# A minibinder against an FMN reductase-like protein from Flammeovirga

The binder covers a surface of loops, short stretches of strand and helix on the target, an NADPH-dependent FMN reductase-like domain-containing protein from Flammeovirga. The sequence shown may be just one domain of it. None of these binders has been made or tested, so every structure and every effect on binding is computed.

Target sequence: MKNGIILLGSSSSKGFTFQLSQLISKEFDYPIIDLKEKNILPFDYNFNNQNDDFIELFDEILKYDHIVFATPVYWYSMSGIMKTFFDRLTDGLILHKDKGRLLRGKSMSVISTGTDEDVVDYYFKPFKSSANYLGMKFKWEIYVSSKEGMRVTIEDLKEHIKEKS

Starting design, an 81-residue helical minibinder: GMSVDEQITEIIEKGFEVIEELKKYAPEDYEEVNEKVRKFKQALVELDFGDDEEPVLKKLKKTYEEMEKLLEKFKAEAAAQ

In silico complex, binder last:
Amino acid sequence: MKNGIILLGSSSSKGFTFQLSQLISKEFDYPIIDLKEKNILPFDYNFNNQNDDFIELFDEILKYDHIVFATPVYWYSMSGIMKTFFDRLTDGLILHKDKGRLLRGKSMSVISTGTDEDVVDYYFKPFKSSANYLGMKFKWEIYVSSKEGMRVTIEDLKEHIKEKS
Amino acid sequence: GMSVDEQITEIIEKGFEVIEELKKYAPEDYEEVNEKVRKFKQALVELDFGDDEEPVLKKLKKTYEEMEKLLEKFKAEAAAQ
């Protein structure tokens, strides 16, 4: 049985990144959490942000073996919403070490969208470095360009993900 | 009727179905079809920037209709063989 979850970090709950997330969700039975709908405050060195949604969200994602990050490419990087989530993983390394250690051995994957034919060569490196630091296995990354026409269809994406799973 | 959000969801589902059908009838490198498919996908990317949905819905409908018209053309040509 597949046991994964999708974290969507987009400025729109209905855009291209969300639509691709739904394809993964339907094919592999992965629930979607839309980060835009969560109150996640920026990282705070004094931890004055603990009354937000981050810890509940972190507890939820820890139930899964595979975490898929879905983000459009904004200014050559992940979305700000997604970056705020990644910054807050520090809470799981400092305040909640027992929870942070539960990421070890889990899998990470990334799907991103954009208007350019390709992403810059360093675009996925922050995800891969984060996975390595957290003790997670980085399984696959996919960039889907709006310029690909008919070449990349829904069925092509499903096959690609299935082969890499 | 349907809300803007519901109309967007519906037109996106229909659009991807038309794209899959076009792949069956049109050559992979057929530029007119690929141009219309790219326009539809580009409208979807505009939703990722989180701005006004009604102008994007208008673009989605227009690009969907253009793709559907091409699909009807190719299906009619295949049936005439």

The binder's second helix runs from the target's Met150, past its Phe16, to its Ser10 and Tyr74, while the first helix lies alongside. Each mutant is made from the best design so far, called the baseline, and compared with it.

## The site between the target's Phe16 and Val152

What happens with tyrosine in place of the binder's Lys41?

Prediction: affinity rises sharply, and the mutant becomes the baseline. Lysine rests on the target's Ser146 and hydrogen-bonds to the backbone of Gly149 and Val152. Tyrosine keeps the Ser146 contact and the Val152 bond, and also packs against the target's Phe16 and Gly149. This partly greasy site probably prefers an uncharged side chain that reaches the aromatic ring.

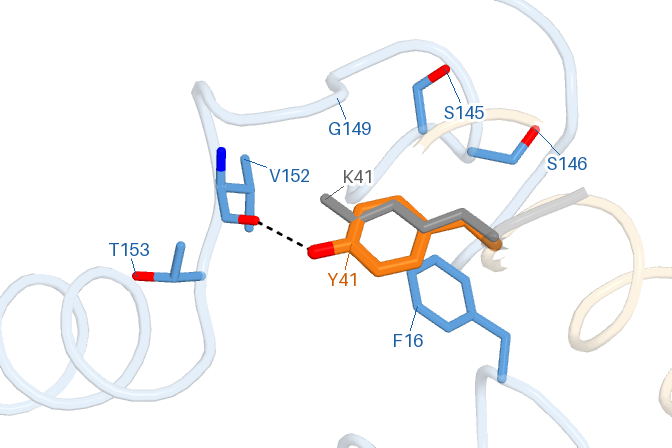
Tyrosine in place of Lys41 near the target's Phe16, Ser146, Gly149 and Val152, with the old side chain gray, the new one orange and target residues blue. The close-ups each come from a single predicted structure, whose polar contacts are dashed; the text follows the consensus of the predictions, so the two can differ.

How does methionine do in place of the binder's Tyr41?

Prediction: this mutant is expected to be a weaker binder, so tyrosine stays. Methionine touches the target's Phe16, Ser146 and Val152, but gives up the Gly149 contact and the backbone hydrogen bond. Its flexible chain may be costly to hold still.

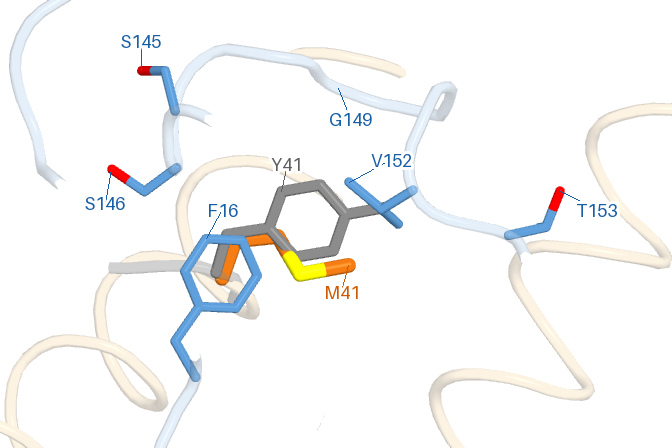
Methionine in place of Tyr41, with the target's Phe16, Ser146, Gly149 and Val152.

And leucine in place of the same Tyr41?

Prediction: the substitution stabilizes the complex and is carried forward. Leucine touches the same target residues as methionine and also lacks tyrosine's hydrogen bond, so that bond is evidently dispensable. The contacts alone cannot separate leucine from methionine, but a compact, branched shape plausibly fits better.

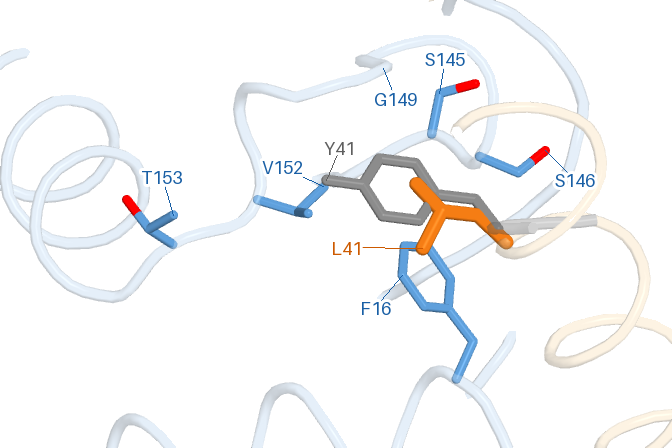
Leucine in place of Tyr41, with the target's Phe16, Ser146, Gly149 and Val152.

## The margins near the target's Ser146 and Thr153

What follows from serine in place of the binder's Gln42, on the second helix?

Prediction: affinity falls steeply, and glutamine is retained. Both side chains only graze the target's Thr115 and Ser146. A salt bridge elsewhere, from binder Asp29 to target Arg151, disappears, but the local contacts do not explain so large a loss.

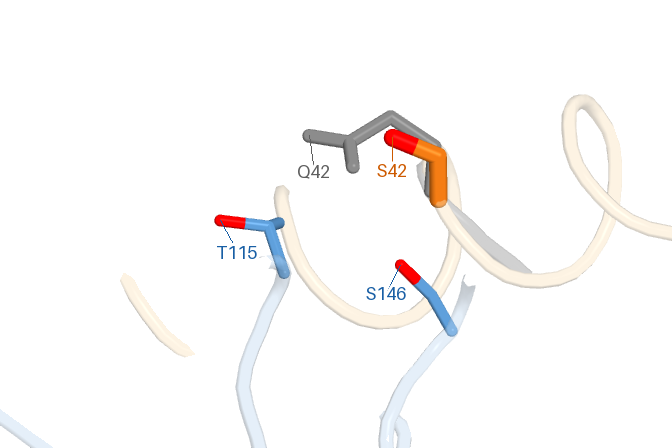
Serine in place of Gln42, beside the target's Thr115 and Ser146.

Does arginine in place of the binder's Glu20, on the first helix, make a difference?

Prediction: the substitution is harmless but brings no real gain, so the baseline stands. Glutamate lies against the target's Thr153, whereas arginine hardly reaches it. Tolerance of a reversed charge suggests that this contact contributes little.

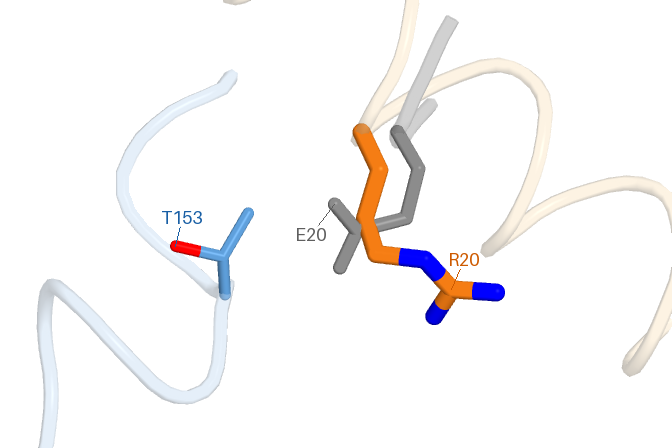
Arginine in place of Glu20, beside the target's Thr153.

## The loop around the target's Lys14, and the Phe16 site

What does lysine do in place of the binder's Leu47, near the end of the second helix?

Prediction: it strongly destabilizes the complex, and leucine stays. Leucine packs on the target's Lys14 and Gly15. Lysine keeps Gly15 and adds hydrogen bonds to Ser12 and the Ser13 backbone, but loses Lys14, as does the binder's Ile8. The packing around Lys14 seems worth more than the new bonds, and neighbouring positive charges may add to the cost.

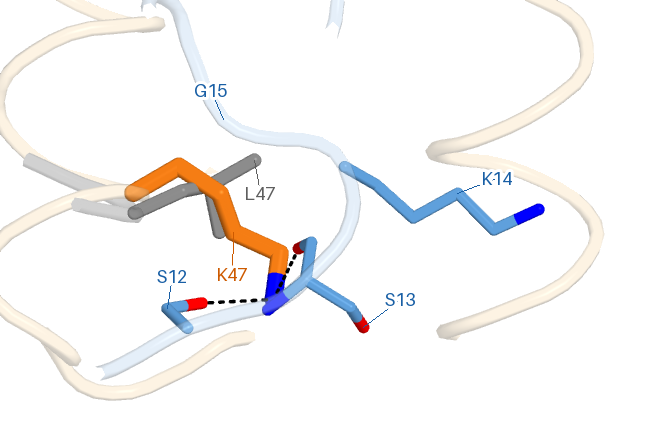
Lysine in place of Leu47, with the target's loop from Ser12 to Gly15.

What about threonine in place of the binder's Ile8, on the first helix?

Prediction: this is helpful, and the mutant becomes the baseline. Threonine packs on the target's Lys14 just as isoleucine does. Farther off, the binder's Ile19, Glu28 and Leu41 gain contacts with the target's Met150, Arg151 and Gly149 respectively, while the Asp29 salt bridge is lost. The smaller side chain may let the binder settle differently.

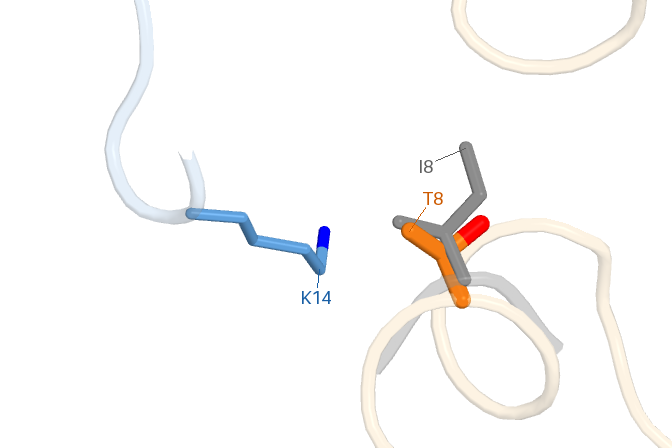
Threonine in place of Ile8, against the target's Lys14.

How does the binder fare with glutamine in place of its Glu28 and histidine in place of its Leu41?

Prediction: it is expected to be a much weaker binder, and neither substitution is kept. Glu28, in a binder loop, lies against the target's Arg151, though also near the like-charged Asp156; glutamine only brushes them. Histidine keeps most of leucine's contacts, trading Gly149 for a hydrogen bond to the target's Glu148 backbone. Lost charge attraction or a polar ring in a greasy site could be responsible, and this mutant cannot tell them apart.

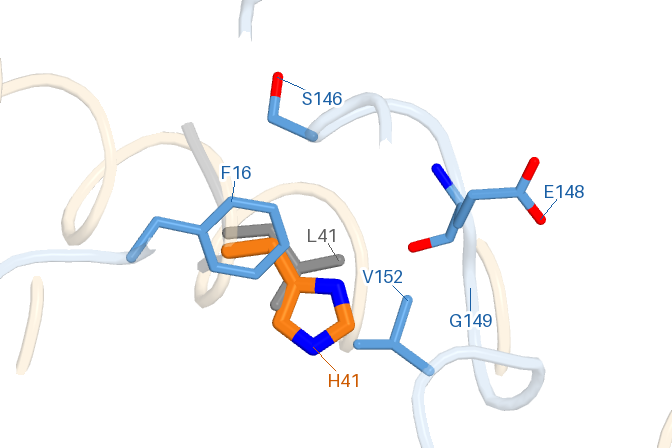
Histidine in place of Leu41, with the target's Phe16, Ser146, Glu148, Gly149 and Val152.

What is the effect of tryptophan in place of the binder's Leu47?

Prediction: affinity drops a long way, leaving the baseline unchanged. Tryptophan keeps leucine's contacts with the target's Lys14 and Gly15, and adds packing and hydrogen bonds at Ser12. However, binder Thr8 leaves Lys14, and binder Asp48 loses its backbone bond to the target's Ser11. As with lysine, reaching Ser12 appears to come at the neighbours' expense.

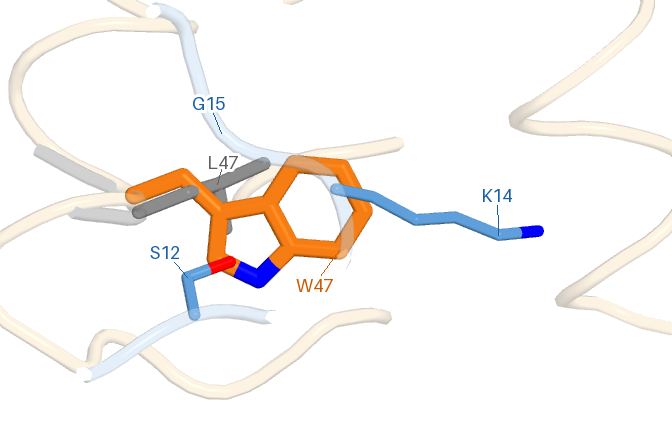
Tryptophan in place of Leu47, with the target's Ser12, Lys14 and Gly15.

What comes of asparagine in place of the binder's Asp5, together with proline in place of its Val45?

Prediction: the pair is very harmful and is dropped. Asparagine cannot keep aspartate's salt bridge to the target's Lys14. Valine packs on the target's Phe16 and Thr115, whereas proline holds no stable contact, and binder Leu44 loses its backbone bond to that Phe16. Proline lacks the amide hydrogen a helix needs and may distort this one, although the lost salt bridge could share the blame.

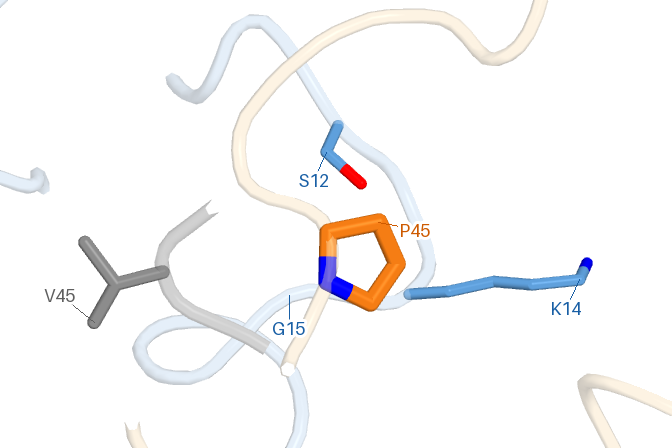
Proline in place of Val45, with the old binder laid onto the new pose and the target's Ser12, Lys14 and Gly15 drawn.

## The patch from the target's Met150 to Asp156

What if the first helix carries leucine in place of Lys23?

Prediction: the complex is greatly destabilized, so lysine stays. It forms a salt bridge with the target's Asp156, hydrogen-bonds to the Met150 backbone and packs along Met150 and Thr153. The mutant cannot be placed on the target with confidence, so its contacts are unknown. Leucine can make neither polar interaction, which is the likely reason.

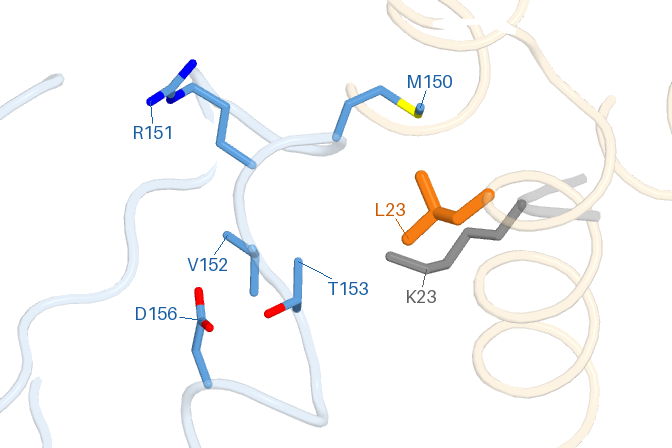
Leucine in place of Lys23, with the target's Met150, Arg151, Thr153 and Asp156.

What changes with methionine in place of the binder's nearby Glu20?

Prediction: affinity stays about level, and glutamate remains. Methionine takes over the contact with the target's Thr153, while binder Gln42 loses a hydrogen bond that it makes to target Ser146 in this baseline. With acidic, basic and nonpolar side chains faring alike, position 20 looks permissive.

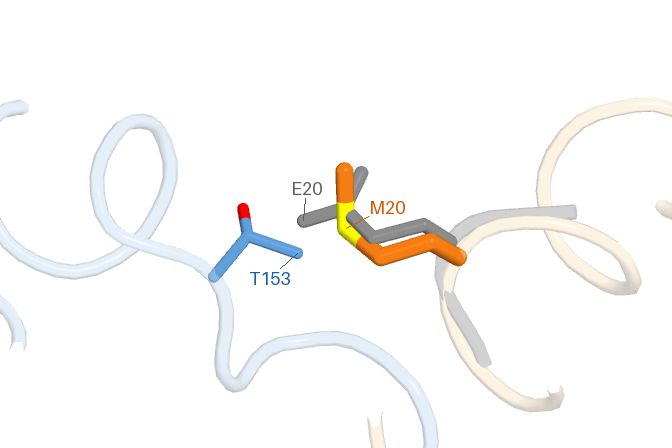
Methionine in place of Glu20, against the target's Thr153.

## The surface from the target's Ser146 to Tyr74

How does histidine fare in place of the binder's Val45?

Prediction: it is harmful, and valine is kept. Histidine adds the target's Thr113, Gly114 and Ser146 to valine's contacts with Phe16 and Thr115. Yet binder Ile19 and Leu41 lose their contacts with target Met150 and Gly149, and the Gln42 hydrogen bond goes too. The larger, more polar ring may nudge the helix out of position.

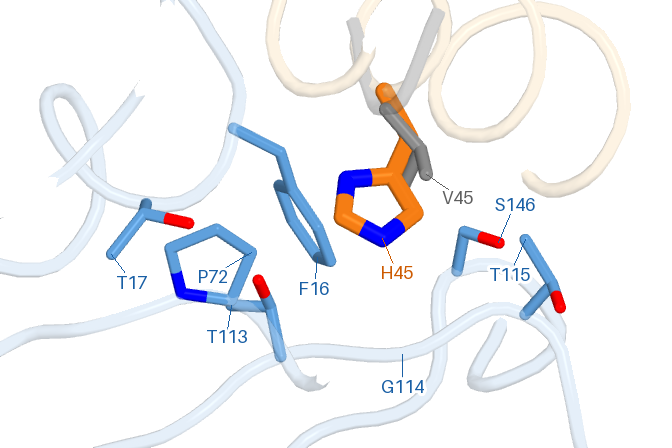
Histidine in place of Val45, with the target's Phe16, Thr113, Gly114, Thr115 and Ser146.

What results from histidine in place of the binder's Arg38 plus glutamine in place of its Leu47?

Prediction: this mutant is expected to bind far more weakly and is set aside. Arginine packs on the target's Lys147 and bonds to its backbone; histidine does the same and adds bonds to Ser146. Glutamine only skims the target's Lys14 and Gly15, where leucine packs, and binder Asp48 loses contact with target Phe16. The earlier mutants make position 47 the natural suspect, but histidine is never tried alone.

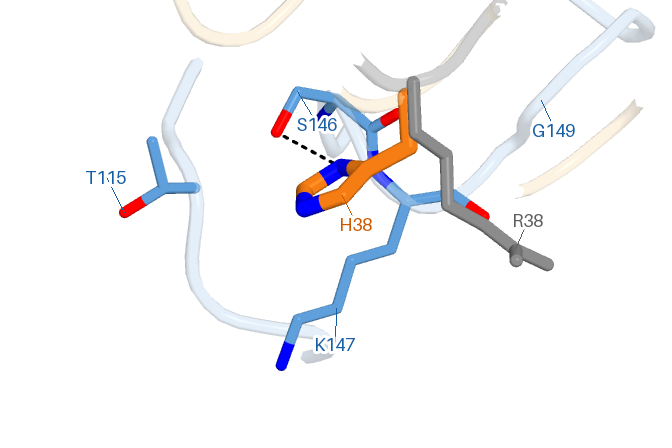
Histidine in place of Arg38, with the target's Thr115, Ser146, Lys147 and Gly149.

What happens with arginine in place of the binder's Glu20 and alanine in place of its Asp48?

Prediction: affinity plunges, and the baseline holds. No reliable pose emerges for this mutant. In the baseline, Glu20 merely rests on the target's Thr153, whereas Asp48 hydrogen-bonds to the target's Ser10 and Thr17 and to the backbone of its Phe16 and Thr17. Alanine's side chain can make none of these bonds. Since arginine alone is harmless on an earlier baseline, losing Asp48 is the probable cause.

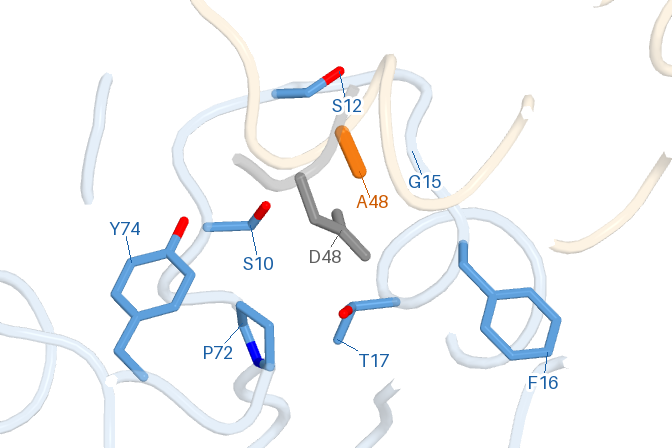
Alanine in place of Asp48, with the mutant laid onto the earlier design's pose beside the target's Ser10, Phe16, Thr17 and Tyr74.

How about methionine in place of the binder's own Phe16, with tyrosine in place of its Phe49?

Prediction: together they stabilize the complex, and both enter the baseline. At position 16, phenylalanine packs on the target's Gln19, while methionine scarcely touches Gln19 or Val152. Tyr49 keeps the contact with target Tyr74 and adds Thr115. Binder Asp5, Thr9 and Ile12 also gain contacts with target Lys14. The wider reach of Tyr49 or a resettled first helix might account for the gain, and neither substitution can be credited alone.

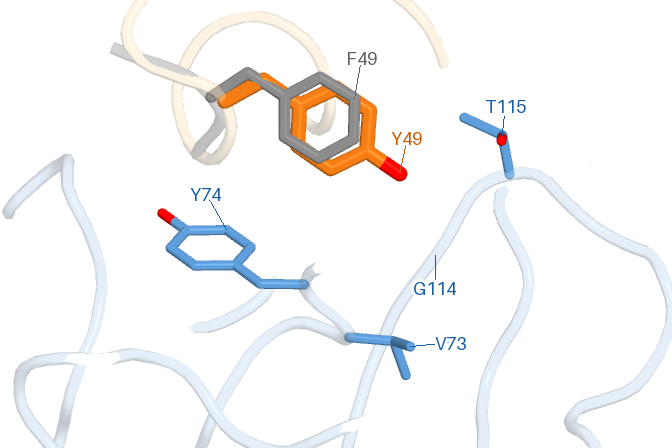
Tyrosine in place of Phe49, with the target's Val73, Tyr74, Gly114 and Thr115.

What does valine do in place of the binder's Leu44?

Prediction: affinity falls, so leucine stays. Leu44 packs on the target's Phe16 and shares a backbone-to-backbone hydrogen bond with it. Valine touches Gly15 and Phe16 but loses that bond, and binder Thr9 and Ile12 come away from target Lys14. Branching next to the backbone suits a helix less well and may disturb the geometry here.

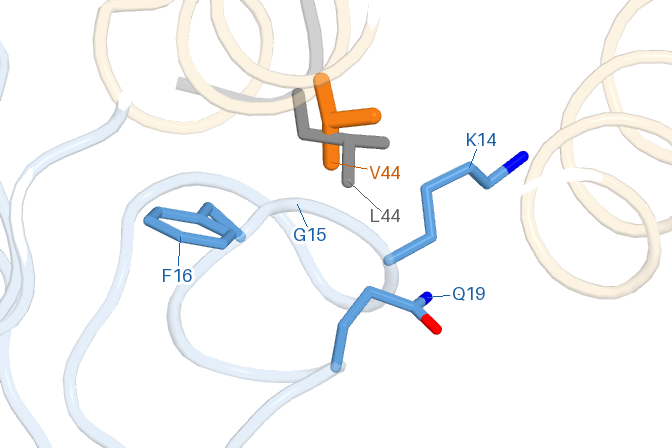
Valine in place of Leu44, with the target's Lys14, Gly15, Phe16 and Gln19.

## The interface as a whole

The best design differs from the start by Thr8, Met16, Leu41 and Tyr49. It is expected to be a much stronger binder than the start, and its interface is modelled with confidence.

Final sequence: GMSVDEQTTEIIEKGMEVIEELKKYAPEDYEEVNEKVRKFLQALVELDYGDDEEPVLKKLKKTYEEMEKLLEKFKAEAAAQ

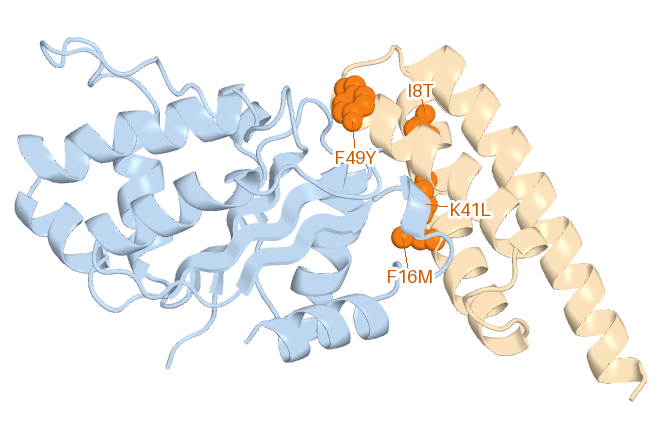
The whole final complex, with the target pale blue, the binder pale orange and the side chains that differ from the start as orange spheres.

What does this target want from a binder? The predictions favor moderately sized nonpolar side chains along the second helix: Leu41, Leu44 and Val45 around the target's Phe16, and Leu47 against its Lys14 and Gly15. They also favor charged anchors on either side, with binder Asp48 bonding near the target's Ser10 and Thr17, and binder Lys23 pairing with target Asp156.

Binder Gln42 is worth keeping, and threonine is preferred to isoleucine at position 8. Met16 and Tyr49 are supported only as a pair. Acidic residues at 5 and 28 complement the target's Lys14 and Arg151, though their separate value is untested. Position 20 accepts varied chemistry.

The predictions argue against removing the anchors, putting bulky or polar side chains at 45 or 47, and placing residues that may strain the helix at 44 or 45. Extra contacts and hydrogen bonds are not enough on this surface when they cost the neighbouring residues their fit.